Side-chain replacements in a minibinder against a schistosome fatty-acid binding protein

This site asks a binder to cover exposed hydrocarbon while accommodating the acidic groups and open backbone around it. The target is a lipocalin/cytosolic fatty-acid binding domain-containing protein from Schistosomatidae, and its leucine, isoleucine and valine side chains here lie among aspartates and glutamates, which are costly to take out of water. All structures and binding outcomes described here are computed predictions, and none comes from an assay.

Target sequence: MAELVGTWKFVESSNMDELFSELGAPKDVFHASLEYKPTLVISLGDNELHMKMITNTIETEQSYELGKEVEELTLDGRIVLAYVTVESDKKLVHIQRHGFSKTVITREVYDDILITTIKNQNQTATIKYQRV

Starting binder, 86 residues: QTIPEAKAEMYRLLDELRPEIKGMSLGELEKVLEEMPKYKRLDELYEEAGKSKDPKAPALKRKIAVRAVFILFEAAGKIEFLGEFQ

This is the structural model for those sequences.
């Protein structure tokens, strides 16, 4: 988990439109957030993952007790059951369940690059961040 | 309805919804939100903006979508506005 902790600046994303179409969610919200090139701040508390997303106008935050289901409001407006596990110092897995839908988010560090992969059904999107 | 009128209605709906959902848990919101008349009306404004040929409609459509989600973050205590939110 230690390598995931830090401040990460948005670089680019791919396939987000296809992913949101598959989720049936209004893509305008997530596009607006990515247009501002958000900064992602990851920190760790007592068995909790803390994540902030910061733009020039807003700051949002989410907290996840590791290994337990918690309620999460997604950036595209879904209320999901989230389950986060740490796989290594460089990798976490974040599962979201909403009805029968399952989204698997993986965040993995390669040196100073963080790759977030979001998979739902037949679509996979990626977001690339760089360590600040 | 004109784009300025729809925008004004969006702001009225948001102001009225805010106290109605304040302090509700995400579990409570999930059960009731899509049936709340003012939330349903925001969705209607979103869809109407999507059908409009007015050159300002796409900006309104986007603003409605963003604001409809962010009042949920606000109700849950998960958002902070760092300046004037437009």
């Amino acid at each position: 988990m230690a390598e995931l902790v830090g401040t990460w600046k948005f670089v680019e994303s791919s396939n987000m439109d296809e992913l949101f179409s598959e989720l049936g969610a209004p893509k305008d919200v997530f596009h607006a957030s990515l247009e501002y090139k958000p900064t992602l701040v990851i920190s760790l508390g007592d068995n909790e993952l803390h994540m902030k997303m910061i733009t020039n106008t807003i700051e949002t935050e989410q907290s996840y007790e590791l290994g337990k289901e918690v309620e999460e409001l997604t950036l595209d407006g879904r209320i999901v059951l989230a389950y986060v596990t740490v796989e290594s110092d460089k990798k976490l897995v974040h599962i979201q369940r909403h009805g029968f839908s399952k989204t698997v988010i993986t965040r993995e560090v390669y040196d100073d690059i963080l790759i977030t992969t979001i998979k739902n059904q037949n679509q996979t999107a990626t977001i690339k961040y760089q360590r600040v | 309805q004109t784009i300025p009128e729809a925008k004004a209605e969006m702001y009225r709906l948001l102001d009225e919804l805010r106290p109605e959902i304040k302090g509700m848990s995400l579990g409570e919101l999930e059960k009731v939100l899509e049936e709340m008349p003012k939330y349903k009306r925001l969705d209607e404004l979103y869809e109407e903006a999507g059908k409009s040929k007015d050159p300002k409609a796409p900006a309104l459509k986007r603003k409605i979508a963003v604001r409809a989600v962010f009042i949920l973050f606000e109700a849950a205590g998960k958002i902070e506005f760092l300046g004037e939110f437009q």

In the starting model, the binder's second and fourth helices rest against the target, its third helix supplies a hydrogen bond, and a short strand with its flanking loops pairs with the target backbone from Thr57 to Glu61. Each variant is made from the running best, initially the starting design, and compared with it. All replacements are in the binder.

Leu26→Phe + Phe70→Leu + Phe73→Ser alters a set of nonpolar contacts. Binder Leu26 lies against target Glu71, Glu72, Leu73 and Ile79, binder Phe70 against target Ile58, and binder Phe73 against target Thr60, Leu73, Thr74 and Leu75. The combination makes predicted binding much weaker. No reliable complex emerges, and this variant alone cannot show which replacement is responsible.

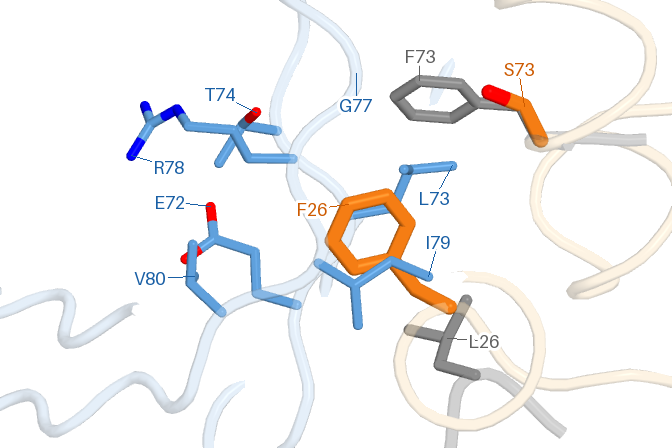
Leu26→Phe and Phe73→Ser are laid onto the earlier pose near target Leu73, Thr74 and Ile79, with old side chains gray, new ones orange and target residues blue. Dashes in these pictures mark polar contacts in a single prediction; the description keeps to bonds found in a majority of the models.

Phe73→His changes only the ring that covers target Thr60 and Leu73 through Leu75. In comparison to the running best, the binder carrying it shows a large loss of predicted affinity. The binder can no longer be placed with confidence. Histidine is aromatic but smaller and more polar, which suggests that this patch needs a broad hydrophobic face.

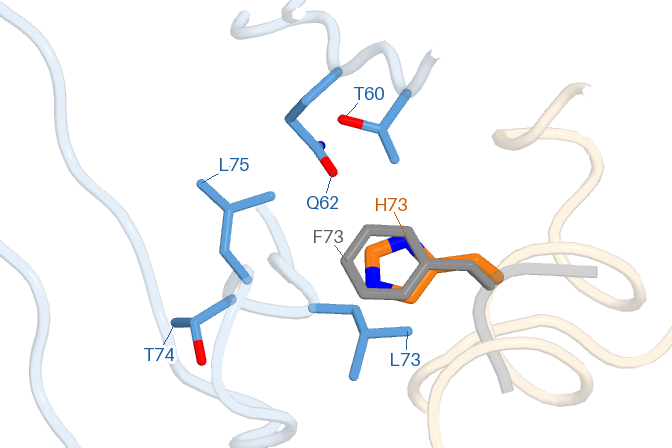
Phe73→His is shown with target Thr60, Gln62, Leu73, Thr74 and Leu75.

Glu80→Lys reverses the charge of a strand residue that pairs, backbone to backbone, with target Glu59 and holds its own carboxylate close to that acid. The computed binding verdict is strongly favorable. Lysine keeps the backbone hydrogen bond and lies along target Glu59. No salt bridge is modelled, so relief of charge repulsion is the likeliest explanation. This variant becomes the running best.

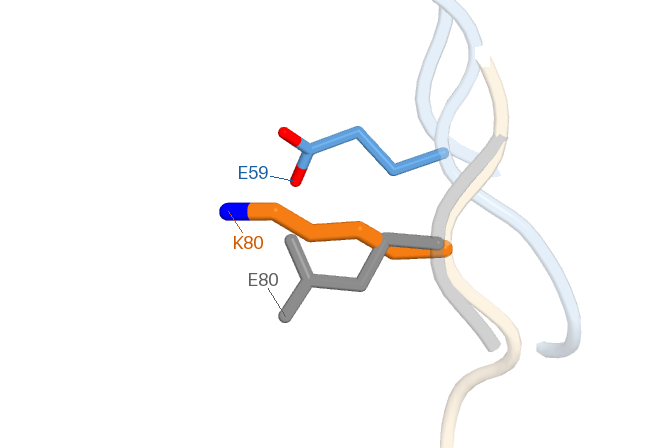
Glu80→Lys is shown beside target Glu59.

Ala65→Trp + Phe70→Glu + Phe73→Asn changes the fourth helix, where the alanine grazes target Asp28 and Val29 and the phenylalanines cover target Ile58 and the Leu73 patch. In this variant, predicted recognition of the target is far poorer. The model finds no dependable arrangement. Polar groups facing nonpolar surface are a plausible cause, though the bulk of tryptophan may contribute.

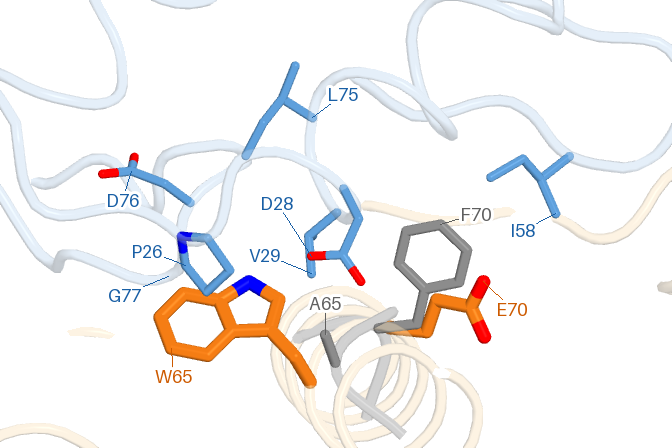
Ala65→Trp and Phe70→Glu are shown near target Pro26, Asp28, Val29 and Ile58.

Leu82→Lys replaces a loop residue that bonds to the backbone of target Thr57 and rests against Thr57 and Ile58. Introduced into the running best, it produces essentially no net change in predicted binding. Lysine preserves those contacts, reaches target Asn56 and hydrogen-bonds to the backbone of target Thr55. The added bond may do little more than replace one to water, and leucine stays.

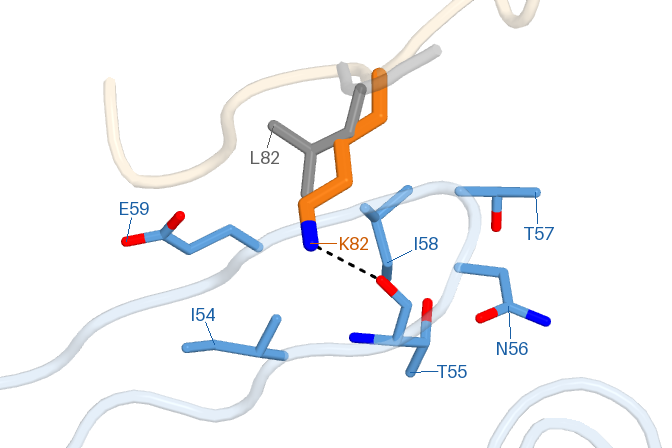
Leu82→Lys is shown along target residues Ile54 through Glu59.

Leu26→Phe, now alone, enlarges the side chain seated against target Glu71, Glu72, Leu73 and Ile79. It makes modelled binding much weaker. Phenylalanine finds no lasting contact, while binder Arg62 loses target Ala32 and binder Phe73 loses target Thr74. The rigid ring probably fits poorly where the branched leucine sits, disturbing other parts of the interface.

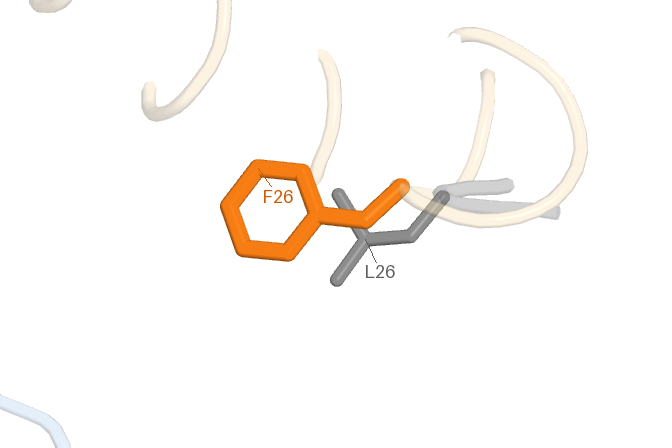
Leu26→Phe is shown with the old binder laid onto the new pose and no target residue near enough to draw.

Leu33→Lys changes a second-helix residue that has no consistent contact with the target. In comparison to the running best, this binder shows a gain in predicted affinity. Lysine hydrogen-bonds to the backbone of target Gly77, which apparently outweighs the loss of binder Gly27's bond to target Glu71 and of packing by binder Glu30 and Arg62 against target Ile79 and Ala32, respectively. Lys33 is carried forward with Lys80.

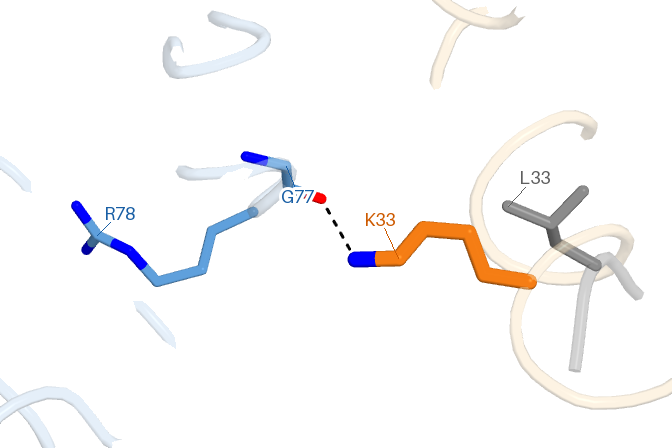
Leu33→Lys is shown with target Gly77 and Arg78.

Glu30→Gln + Ala59→Glu + Phe70→Ile replaces a glutamate that skims target Ile79, an alanine with no regular target contact, and the ring against target Ile58. The predicted binding verdict is favorable, and all three replacements enter the running best. Binder Gln30 still only skims its neighbor, binder Glu59 engages nothing consistently, and binder Ile70 meets target Ile58 only lightly. These contacts do not explain the gain, and no single replacement can be credited.

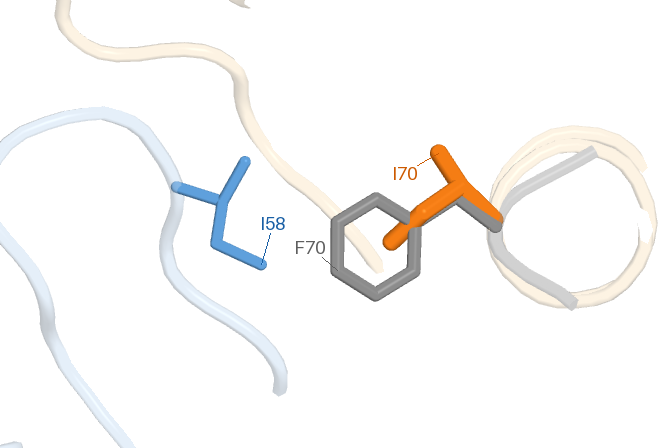
Phe70→Ile is shown beside target Ile58.

Phe85→Met exchanges a ring near the binder's C terminus that also leans on target Ile58. In this variant, modelled recognition of the target is intact. Methionine merely brushes target Thr57, while binder Gly83 gains a backbone hydrogen bond to that threonine, perhaps offsetting the lost packing. The running best keeps Phe85.

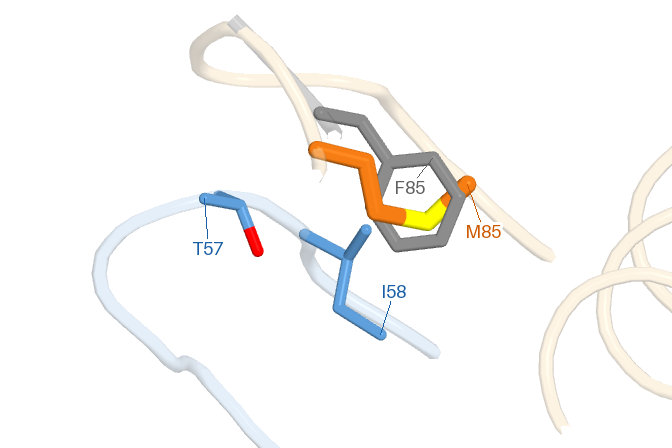
Phe85→Met is shown with target Thr57 and Ile58.

Lys33→His + Phe73→Arg + Leu82→Tyr involves the hydrogen bond to target Gly77, the ring on the target's Leu73 patch, and the loop contact along target Thr57 to Glu59. Introduced into the running best, the set produces a large loss in computed binding. No trustworthy pose remains. A charge on the nonpolar patch is a likely cause, given the result with histidine at binder position 73, but the effects cannot be separated.

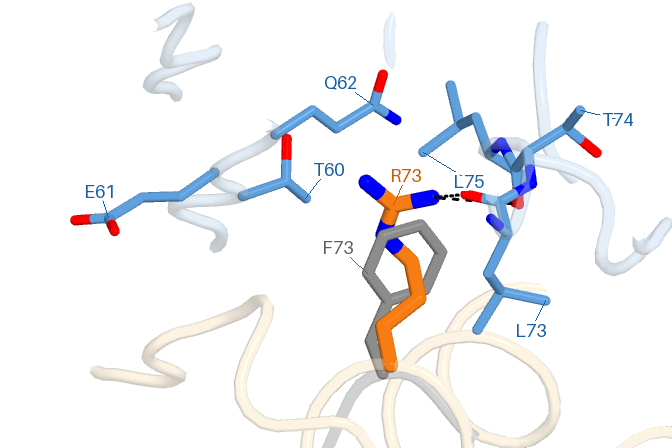
Phe73→Arg is shown near target Thr60, Glu61, Leu73 and Leu75.

Tyr46→Met replaces the third-helix residue that hydrogen-bonds to target Asp28. It makes predicted binding weaker. Methionine has no hydroxyl to donate to the carboxylate and holds no steady contact of its own, so the missing bond probably accounts for the decline.

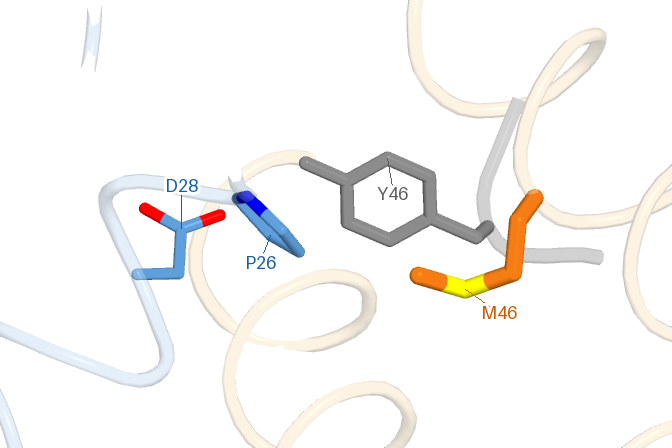
Tyr46→Met is shown with target Pro26 and Asp28.

Leu26→Tyr + Ala65→Lys + Phe73→Val changes the leucine and phenylalanine that share target Leu73, along with the alanine at the edge of target Pro26, Asp28 and Val29. In comparison to the running best, this binder shows a large loss of expected affinity. Tyrosine keeps most of the leucine's contacts and bonds to target Gln62, and lysine meets target Val29. Valine, however, reaches only target Leu73, which binder Leu72 no longer covers. Thinner hydrophobic packing plausibly outweighs the additions.

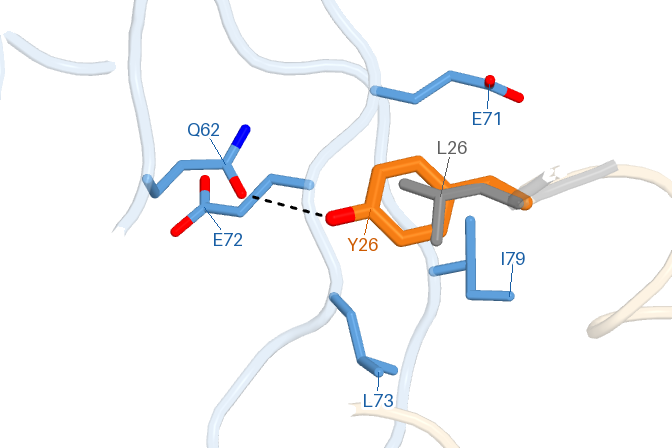
Leu26→Tyr is shown with target Gln62, Glu71, Glu72, Leu73 and Ile79.

Gly83→Gln adds a side chain at a loop position in faint contact with target Asn56 and Thr57. The computed binding verdict is neutral. Glutamine hydrogen-bonds to the backbone of target Asn56 and rests against Thr57, but the cost of ordering a flexible side chain may cancel the benefit. Glycine is retained.

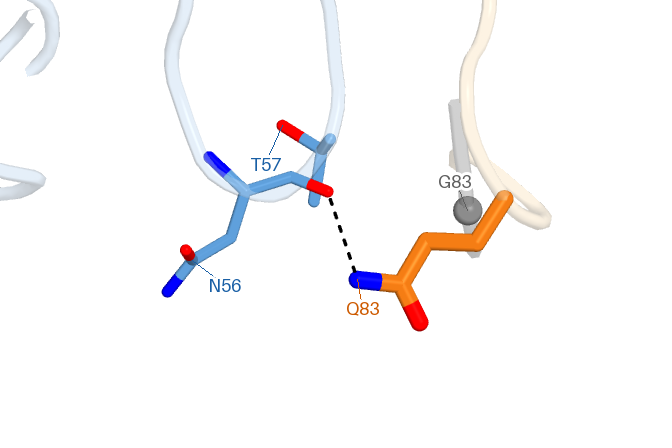
Gly83→Gln is shown with target Asn56 and Thr57.

Gly27→His + Ala65→Leu + Ile79→His replaces a glycine just touching target Glu71, the alanine near target Val29, and a strand isoleucine seated on target Ile58 and Thr60. In this variant, predicted recognition is far poorer. Leucine presses against target Pro26, Asp28 and Val29, and binder Ile70 closes on target Ile58, while His27 stays marginal. Binder His79 loses target Thr60, binder Tyr46 its bond to target Asp28, and binder Lys80 its packing against target Glu59. Crowding in the helix or added polarity in the strand could each be responsible.

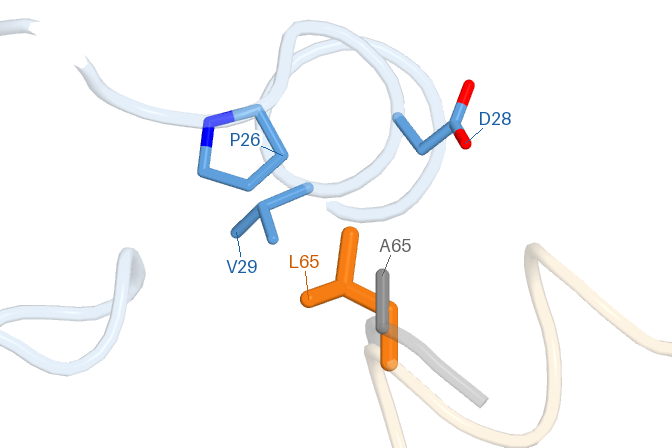
Ala65→Leu is shown with target Pro26, Asp28 and Val29.

Leu29→Asp + Val69→Ile + Gly83→Asn changes a leucine grazing target Ile79, a valine fitted against target Val29 and Gly77, and the glycine near target Asn56. Introduced into the running best, it produces a large loss in predicted binding. Aspartate now lies against target Ile79, isoleucine also reaches target Asp76, and asparagine bonds to the backbone of target Asn56, but binder Leu72 leaves target Leu73. A carboxylate against hydrocarbon and excess bulk at binder position 69 are both possible causes.

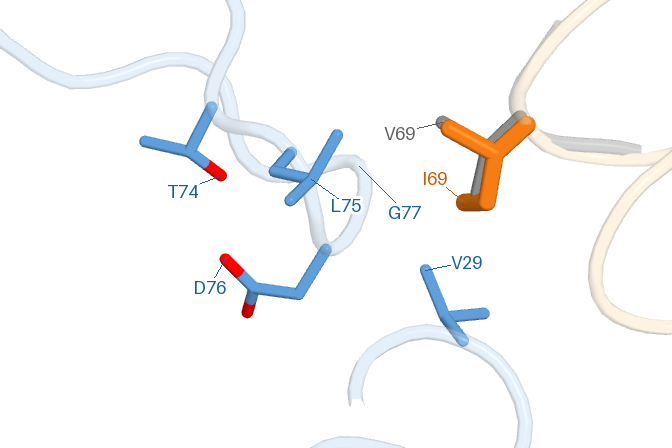
Val69→Ile is shown with target Val29 and Thr74 through Gly77.

Lys78→Asn alters the loop residue whose backbone pairs with that of target Glu61. It makes modelled binding weaker. The backbone bond survives, so direct contacts do not explain the result. Lysine may offer a longer-range attraction to this acidic strand that asparagine lacks.

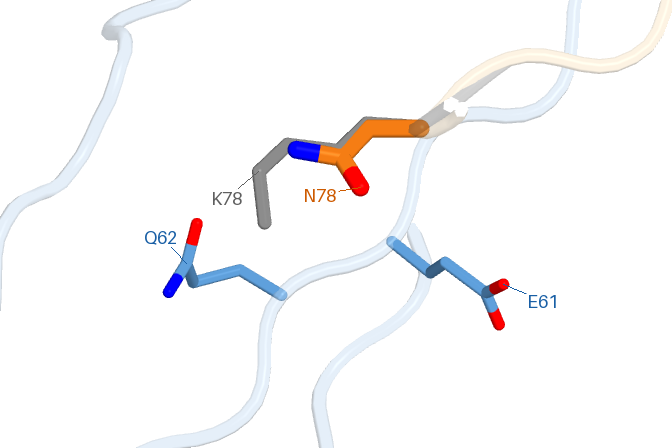
Lys78→Asn is shown with target Glu61 and Gln62.

Ile70→Leu moves the branch point of a fourth-helix side chain in light contact with target Ile58. In comparison to the running best, this binder shows no appreciable change in predicted affinity. Leucine sits more fully against target Ile58, while binder Lys80 loses its packing against target Glu59, possibly an even trade. Isoleucine stays.

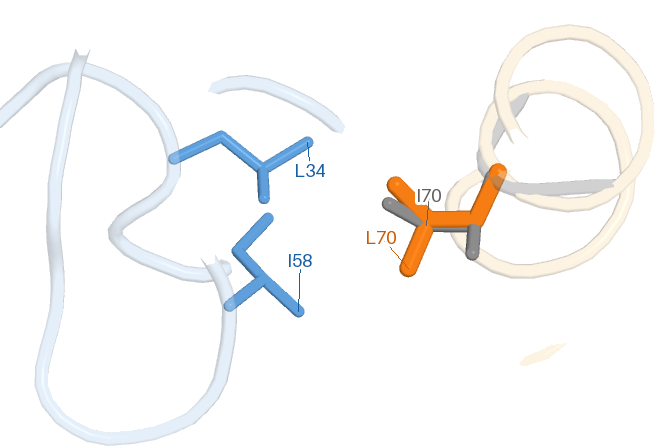
Ile70→Leu is shown with target Leu34 and Ile58.

Arg62→Lys keeps the positive charge of a fourth-helix residue that now rests against target Asp28. The predicted binding verdict is neutral. Lysine touches target Asp28 and Ala32 and forms a salt bridge with target Glu35. Binder Lys61 also reaches target Asp28, while binder Lys80 loses its packing against target Glu59. Surface salt bridges compete with water, which may be why this one brings no net gain, and arginine is retained.

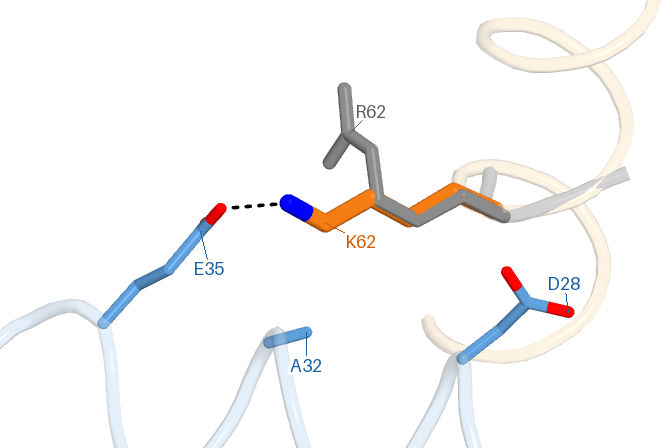
Arg62→Lys is shown with target Asp28, Ala32 and Glu35.

The highest-ranked design carries Glu30→Gln + Leu33→Lys + Ala59→Glu + Phe70→Ile + Glu80→Lys. It is predicted to bind far better than the starting design, and its interface is modelled with confidence.

Final sequence: QTIPEAKAEMYRLLDELRPEIKGMSLGELQKVKEEMPKYKRLDELYEEAGKSKDPKAPELKRKIAVRAVIILFEAAGKIKFLGEFQ

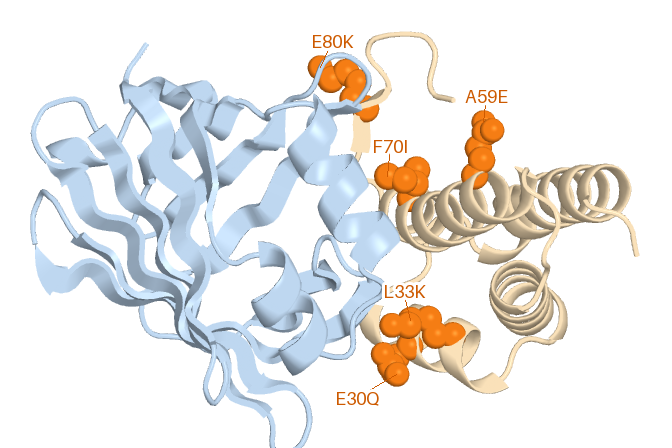
The whole final complex is shown with the target pale blue, the binder pale orange and the side chains that differ from the start as orange spheres.

The predictions favor a closely fitted hydrophobic center around target Leu73, formed by binder Leu26, Leu72 and Phe73. Position 26 prefers leucine to an aromatic ring, and every variant lacking Phe73 fares far worse, including the one with histidine alone. Binder Ala65, Val69 and Ile79 are prudent to keep, although they are changed only in combinations and their separate roles remain uncertain.

Around that center, the predictions favor backbone pairing of binder residues 78, 80 and 82 with target Glu61, Glu59 and Thr57, with lysine at 78 and 80 beside the acidic strand. They also favor hydrogen-bond donors with enough reach, namely binder Lys33 for target Gly77 and binder Tyr46 for target Asp28. Binder positions 62, 70, 82, 83 and 85 tolerate the single replacements tried, but extra contacts there bring no computed advantage. The changes to avoid, on these predictions, are an acid facing target Glu59, a smaller or polar residue at binder position 73, added bulk at position 26, and new peripheral contacts that come at the expense of the packing around target Leu73.